The target is the YbjN domain-containing protein from a Candidatus Jordarchaeia archaeon.

Target sequence: MPFLSSPLIKVEKWMKNMDLKGITKDEEKSMLFVNFKINDKFFLVQTLVSKEWINIKALVALLKDIPKAAKEDLFYNCLVANFNLHEVTYSADENGIWVEADMPVDTNESNFKVEFQSVVFGMKYFIEQIAPKVKFDIKDTTMFT

Starting minibinder sequence: SKPSKKEFLRATLEDIQKLIRENPEVDVQDILQDIFDLLFEVEKGKIKTPEEFIEKLKEKIEKRKQ

Here is the predicted structure of the unmutated complex.
Amino acid sequence: MPFLSSPLIKVEKWMKNMDLKGITKDEEKSMLFVNFKINDKFFLVQTLVSKEWINIKALVALLKDIPKAAKEDLFYNCLVANFNLHEVTYSADENGIWVEADMPVDTNESNFKVEFQSVVFGMKYFIEQIAPKVKFDIKDTTMFT
Amino acid sequence: SKPSKKEFLRATLEDIQKLIRENPEVDVQDILQDIFDLLFEVEKGKIKTPEEFIEKLKEKIEKRKQ
Repeated sequence: MPFLSSPLIKVEKWMKNMDLKGITKDEEKSMLFVNFKINDKFFLVQTLVSKEWINIKALVALLKDIPKAAKEDLFYNCLVANFNLHEVTYSADENGIWVEADMPVDTNESNFKVEFQSVVFGMKYFIEQIAPKVKFDIKDTTMFT
Repeated sequence: SKPSKKEFLRATLEDIQKLIRENPEVDVQDILQDIFDLLFEVEKGKIKTPEEFIEKLKEKIEKRKQ
């Protein structure tokens, strides 16, 4: 019987070594989850571990929660932040606005921790610097799964 | 030129982990947010060294215990 070295097990151990509280796992989707409370709102940090990549991401705004009048300014400020911050990536899909980081699956624990902090940095920057500038009201995004 | 946020984190990561382990009563998710605040100060040039960064992080963590 072969021993299978799961990249998910490795990343789970790294997250536990960070002493993160409330780590949950979906083995079928190869994902780990950690909840963050920022300004009394809840956000879910998702870590996807694929064959070749580790992706850390968090939804910071549901598309349905963005008023039509604020959408252009909000997206523009996210693009400006991508340019100015250099180490933070905002993206968007049909669900909303994400902050994310990617790294090769063969990365090390030190780099994973740095990238995880970069995503937390981007979440807090969006909430505290971007959203107030365009008067976007921050809402929970953890109900998205 | 000044170091990037990730370079600063790499230089301080071991000390950060030590502070987290020494303060189990403080939620690590709150400490990561304190790190955001300090990295913002690094970017503005108000914190210039890893030693100063760690000293200020320790102060923020101690304040949370009060």

All structures and binding effects described here are computed, not measured.

## Trial 1: D27Y and F53L

Binder D27, in a loop, only grazes target K21, and F53, in helix 3, has no lasting contact with the target. Replacing both is predicted to improve binding, and the pair enters the baseline. Y27 lies against K21, while binder Q17 and R21 gain hydrogen bonds to target D19 and the N17 backbone, respectively. L53 stays off the interface, and the two substitutions cannot be credited separately.

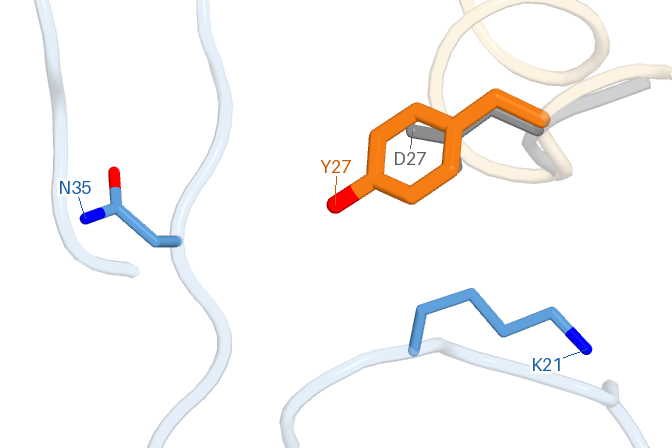
D27Y near target K21 and N35, with the old side chain in gray, the new one in orange and target residues in blue. Dashes in these pictures mark polar contacts in a single prediction; the discussion ignores those that don't recur across predictions.

## Trial 2: Q33N

In helix 2, Q33 hydrogen-bonds to the backbone of target K37 and rests against I38 and K124. Shortening it is predicted to impair binding severely, and no reliable complex emerges. Asparagine keeps the amide but has one methylene fewer, so it probably cannot reach that backbone.

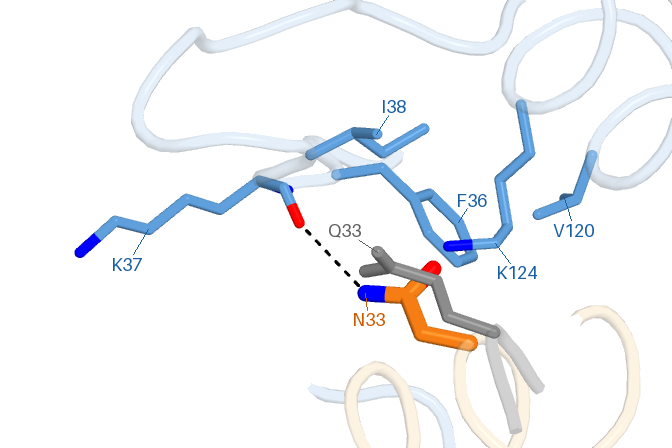
Q33N beside target F36, K37, I38, V120 and K124.

## Trial 3: Q33N and I35K

The same shortening at the contact with target K37 is paired with replacement of I35, which leans on target Q117. Again the prediction is a large impairment of binding, with no dependable placement. Since Q33N does this alone, the trial says little about lysine at 35.

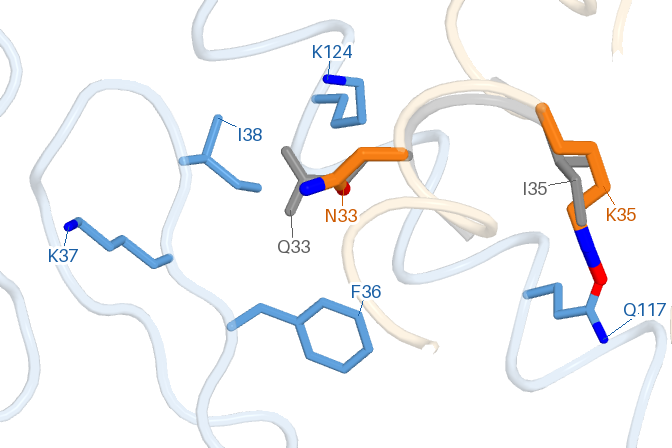
Q33N and I35K with target F36, K37, I38, Q117 and K124.

## Trial 4: I20K, Q29R, F36L and D37E

Binder I20 touches target D19, and Q29 meets target L20, V34, F36 and the K21 backbone. The binder's own F36 lies on target F121, K124 and Y125, while D37 sits near the like-charged E128. The combination is predicted to impair binding greatly, leaving the binder's position uncertain. Crowding at 29 and loss of the ring at 36 are both plausible causes.

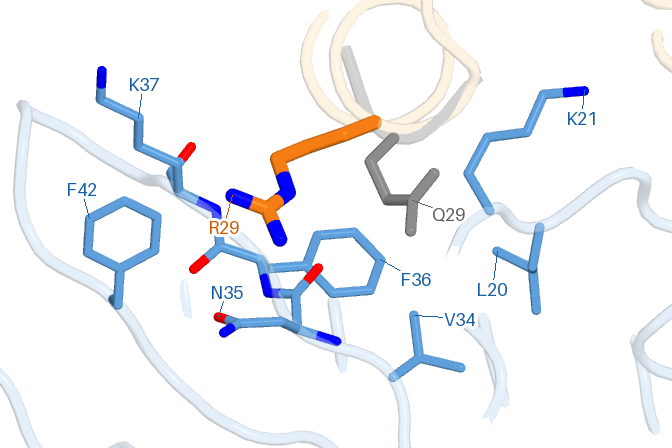
Q29R, overlaid on the earlier pose, near target L20, K21 and residues V34 to K37.

## Trial 5: E14D and E43M

Neither E14 in helix 1 nor E43 in helix 2 touches the target consistently. Together the substitutions are predicted to improve binding, and both are carried forward. D14 remains out of contact, but M43 settles against target L85 and F121. A flexible, nonpolar side chain suits this hydrophobic patch and is the likelier contributor, although it is not tested alone.

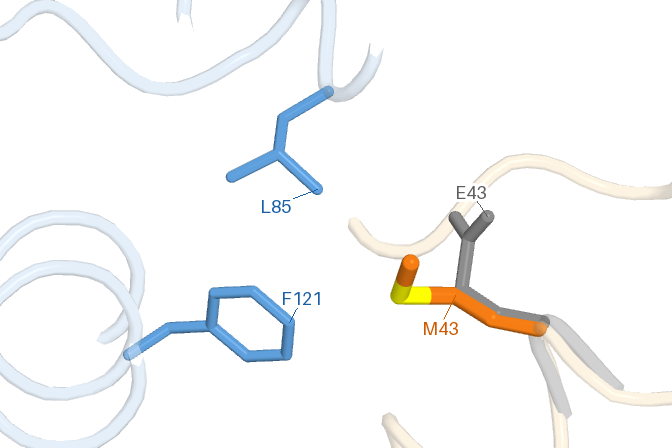
E43M next to target L85 and F121.

## Trial 6: V28K and F36D

Binder V28 contacts target D19 and L20, and binder F36 covers target F121, K124 and Y125. Binding is predicted to be heavily impaired, and the binder finds no convincing position. Aspartate probably fares poorly where a ring covered nonpolar surface, though K28 may share the blame.

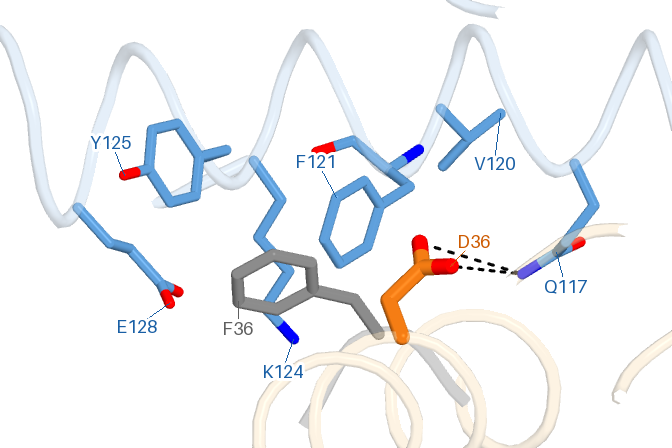
F36D among target Q117, V120, F121, K124, Y125 and E128.

## Trial 7: R21H, Q29Y, L32I and L39R

Binder R21 forms a salt bridge with target D19, and Q29 bonds to the backbone of target K21 and N35. L32 nestles against target F36, F116 and Q117, and L39 against F121. This set is predicted to impair binding sharply, and yields no trustworthy complex. It could disrupt polar anchors and nonpolar packing at once, so no single cause stands out.

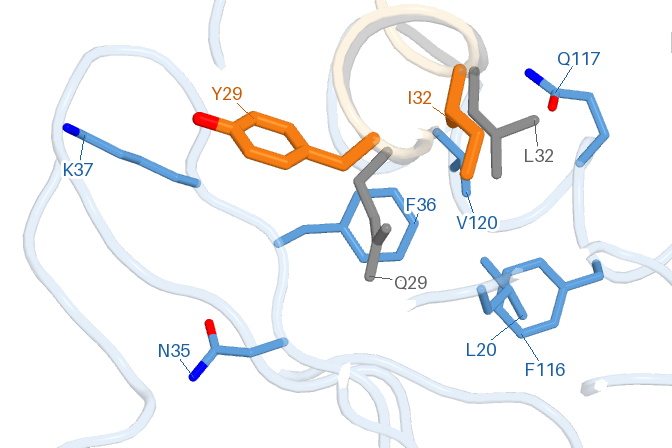
Q29Y and L32I, overlaid on the earlier pose, near target L20, N35, F36, K37, F116 and Q117.

## Trial 8: K6R and I20F

In helix 1, K6 contacts target E87 and V114 and forms a salt bridge with E115, while I20 touches target D19. A large impairment of binding is predicted, with the placement unresolved. Arginine preserves the charge and phenylalanine the hydrophobicity, so their greater bulk may be the problem at either site.

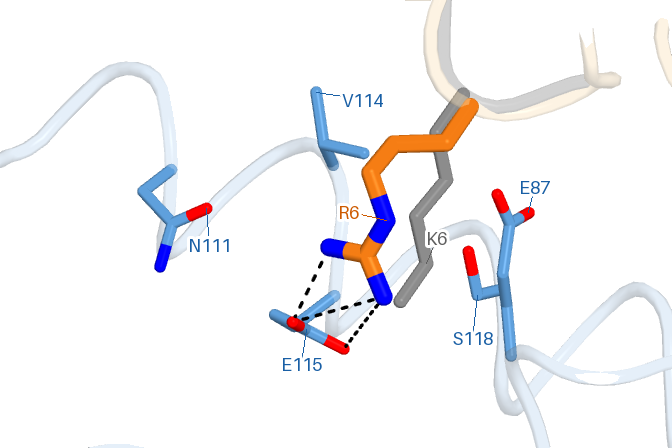
K6R near target E87, N111, V114, E115 and S118.

## Trial 9: K6A, Q29D, Q33N and F40L

Here K6 pairs with target E115, Q29 and Q33 bond to the target backbone, and F40 rests on target Y125 and Q129. Trimming all four is predicted to impair binding drastically, and no credible complex forms. Q33N could account for this by itself, which leaves the others unjudged.

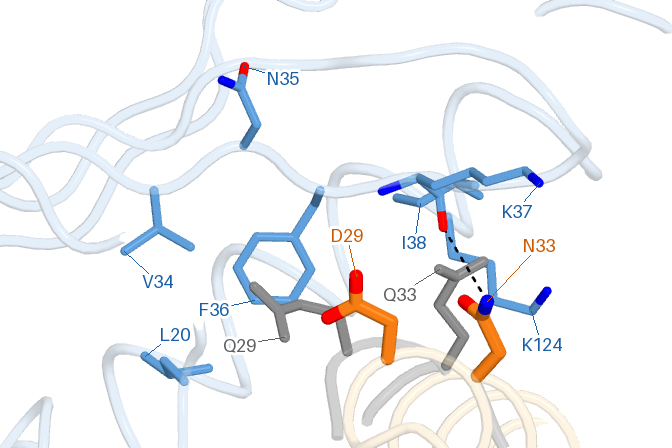
Q29D and Q33N facing target L20, residues V34 to I38, and K124.

## Trial 10: S4Y and I35Q

S4, in the binder's opening loop, hydrogen-bonds to target E87, and I35 leans on target Q117. The pair is predicted to impair binding substantially. Y4 gives up the E87 bond to lie on target F121, and Q35 hydrogen-bonds to Q117, while the L32 backbone loses its own bond to that residue. The bulky tyrosine may shift the binder, but the contacts do not settle the cause.

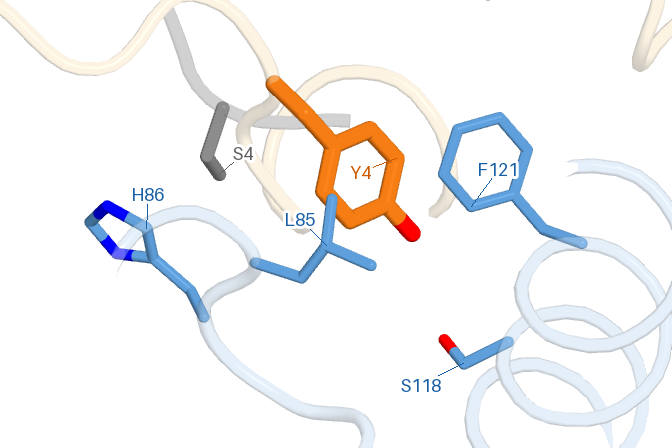
S4Y near target L85, H86, S118 and F121, with the old binder overlaid on the new pose.

## Trial 11: L9P and F36N

Binder L9 sits against target V114 and Q117, and binder F36 against F121, K124 and Y125. Predicted binding is severely impaired, with no reliable arrangement of the chains. Proline probably distorts helix 1, and asparagine offers little of the ring's nonpolar surface. Either could be enough.

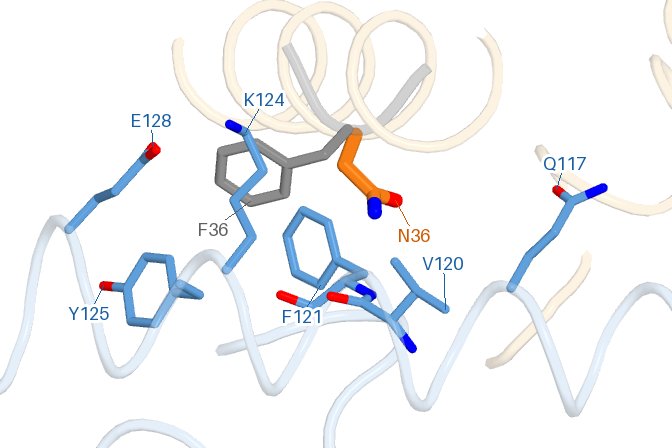
F36N among target Q117, V120, F121, K124, Y125 and E128.

## Trial 12: S1N, K5V, Y27D and I35K

S1 has no regular target contact, and K5 touches target F121 and bonds to the L85 backbone. Y27 lies on target K21, and I35 on Q117. These substitutions are predicted to improve binding greatly and become part of the baseline, restoring the original D27.

V5 keeps the F121 contact without a charge, and K35 hydrogen-bonds to Q117, while N1 and D27 make no persistent contact. Binder K6 and L9 now reach target S118, and Q29 gains a bond to the K37 backbone. The benefit may come from an overall reseating, since Q35 also bonded to Q117 in trial 10. The tyrosine at 27 is evidently dispensable here.

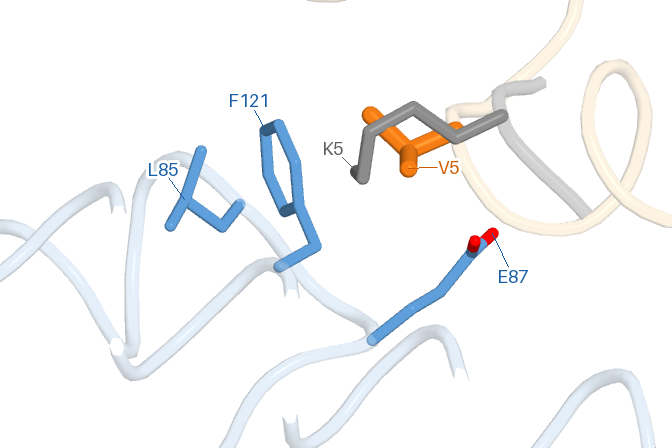
K5V beside target L85, E87 and F121.

## Trial 13: V5L, Q29R, L39A and F40Y

Binder V5, L39 and F40 all touch target F121, with F40 also covering K124 and Y125. Q29 bonds to the backbone of target N35 and K37. The variant is predicted to impair binding markedly. L5 keeps its contact, but A39 scarcely reaches F121, R29 loses the K37 bond, and Y40 leaves K124 and Y125 for E128 and Q129. Thinner packing and a missing backbone bond may both contribute.

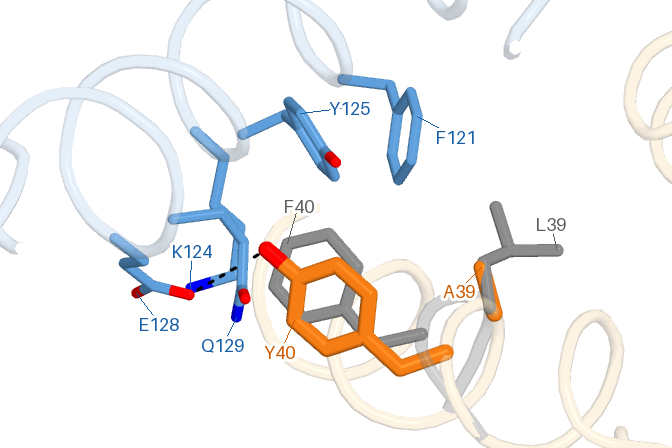
F40Y and L39A near target F121, K124, Y125, E128 and Q129.

## Trial 14: Q29K

Besides bonding to the backbone of target N35 and K37, Q29 rests on target F36. Lysine alone is predicted to impair binding strongly. It retains the N35 bond and the F36 contact but exchanges the K37 bond for one to the K21 backbone, and binder Q33 loses touch with target K124. Glutamine's neutral amide can both donate and accept hydrogen bonds, which may suit this strand edge better than any replacement tried.

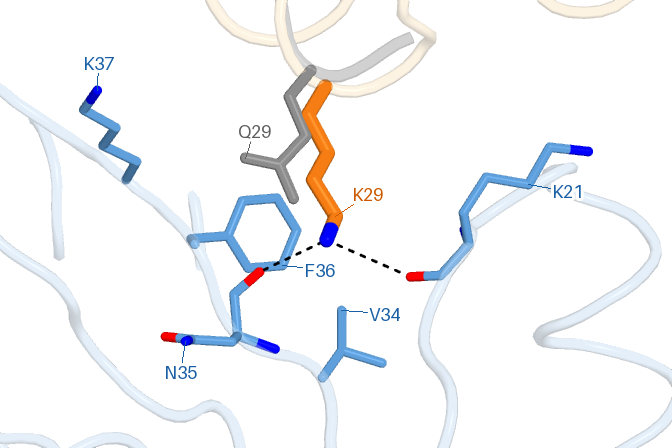
Q29K beside target K21, V34, N35, F36 and K37.

## Trial 15: Q17Y, V28R, K35N and F36S

Binder Q17 bonds to target D19, V28 brushes M18 and D19, and K35 bonds to Q117. Binder F36 spans target Q117, V120, F121 and K124. The predicted effect is a major impairment of binding. Y17 loses the D19 bond, and R28 takes over the D19 salt bridge from binder R21 while approaching the like-charged target K21. N35 and S36 both bond to Q117, but serine no longer reaches V120. Lost aromatic packing is a likely factor, as in the other variants at 36.

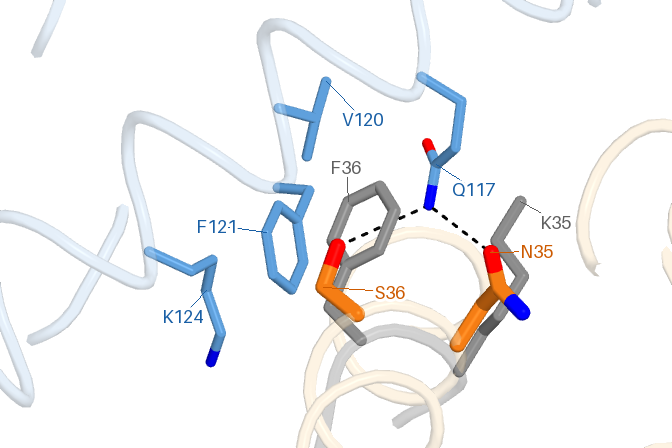
F36S and K35N near target Q117, V120, F121 and K124.

## Trial 16: I16T

I16, in helix 1, makes no sustained contact with the target. Threonine here is predicted to improve binding and joins the baseline. It makes no lasting contact either, although binder L32 regains its packing against target Q117. The effect is presumably indirect, and the contacts do not fully explain it.

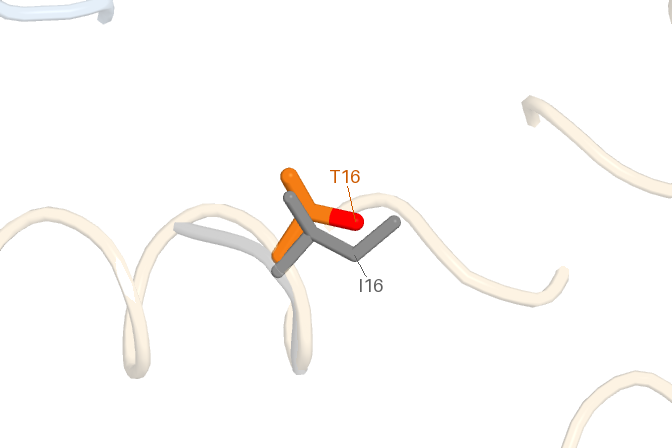
I16T, with no target residue close enough to be drawn.

## Trial 17: L32K

Binder L32 lies against target Q117. Changing it to lysine is predicted to impair binding by a wide margin. K32 bonds to the backbone of target M18 instead, while binder Q17 and I20 lose their hold on target D19. The long, charged side chain seems to abandon the leucine's packing and unsettle helix 1.

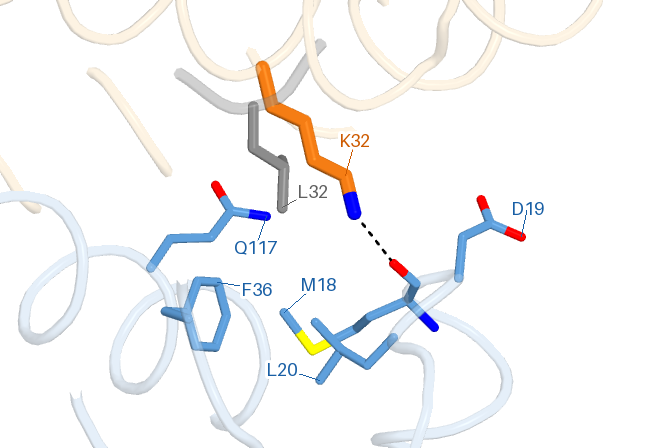
L32K among target M18, D19, L20, F36 and Q117.

## Trial 18: F40I

Binder F40 covers target F121, K124 and Y125. With isoleucine, binding is predicted to stay about the same, and the baseline keeps phenylalanine. I40 still meets F121 and Y125 and trades K124 for Q129, suggesting that nonpolar bulk matters more here than aromaticity.

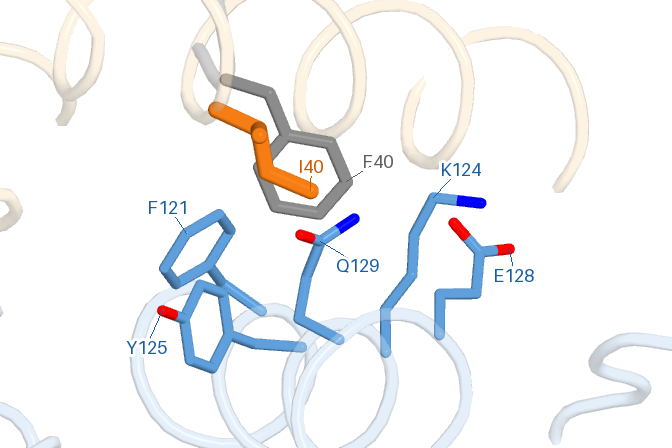
F40I near target F121, K124, Y125, E128 and Q129.

## The final design

The best design is that of trial 16, carrying S1N, K5V, E14D, I16T, I35K, E43M and F53L. It is predicted to bind far better than the starting design, with a confidently modelled interface.

Final sequence: NKPSVKEFLRATLDDTQKLIRENPEVDVQDILQDKFDLLFEVMKGKIKTPEELIEKLKEKIEKRKQ

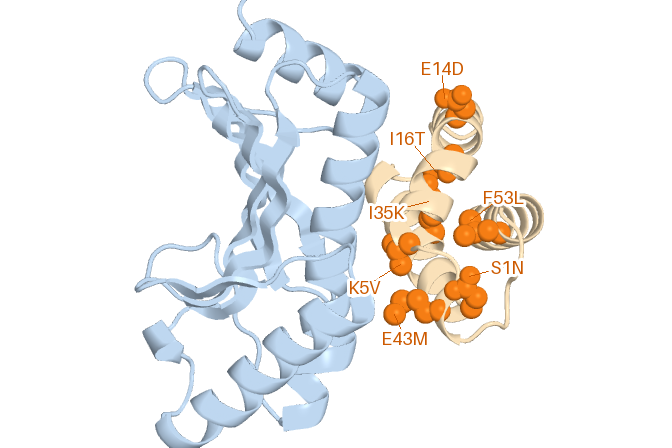
The final complex, with the target in pale blue, the binder in pale orange and side chains that differ from the start as orange spheres.

## What this target wants

The predictions favor nonpolar cover around target F121, supplied by binder V5, F36, L39, F40 and M43. Position 40 accepts isoleucine, whereas every variant lacking F36 fares much worse, though always with other substitutions present. Leucine is favored at 32, against target Q117, with K35 hydrogen-bonding to the same residue.

The backbone of target N35 and K37 is best met by glutamines at binder positions 29 and 33. Along helix 1, the favored design keeps L9 and L13 for packing, K6 opposite target E115, R10 at N111, and Q17 and R21 at D19, although none of these is tested alone.

The clearest substitutions to avoid are Q29K, L32K and Q33N, each predicted to impair binding greatly on its own. Small polar residues at 36 and proline within helix 1 also look unfavorable, on less direct evidence.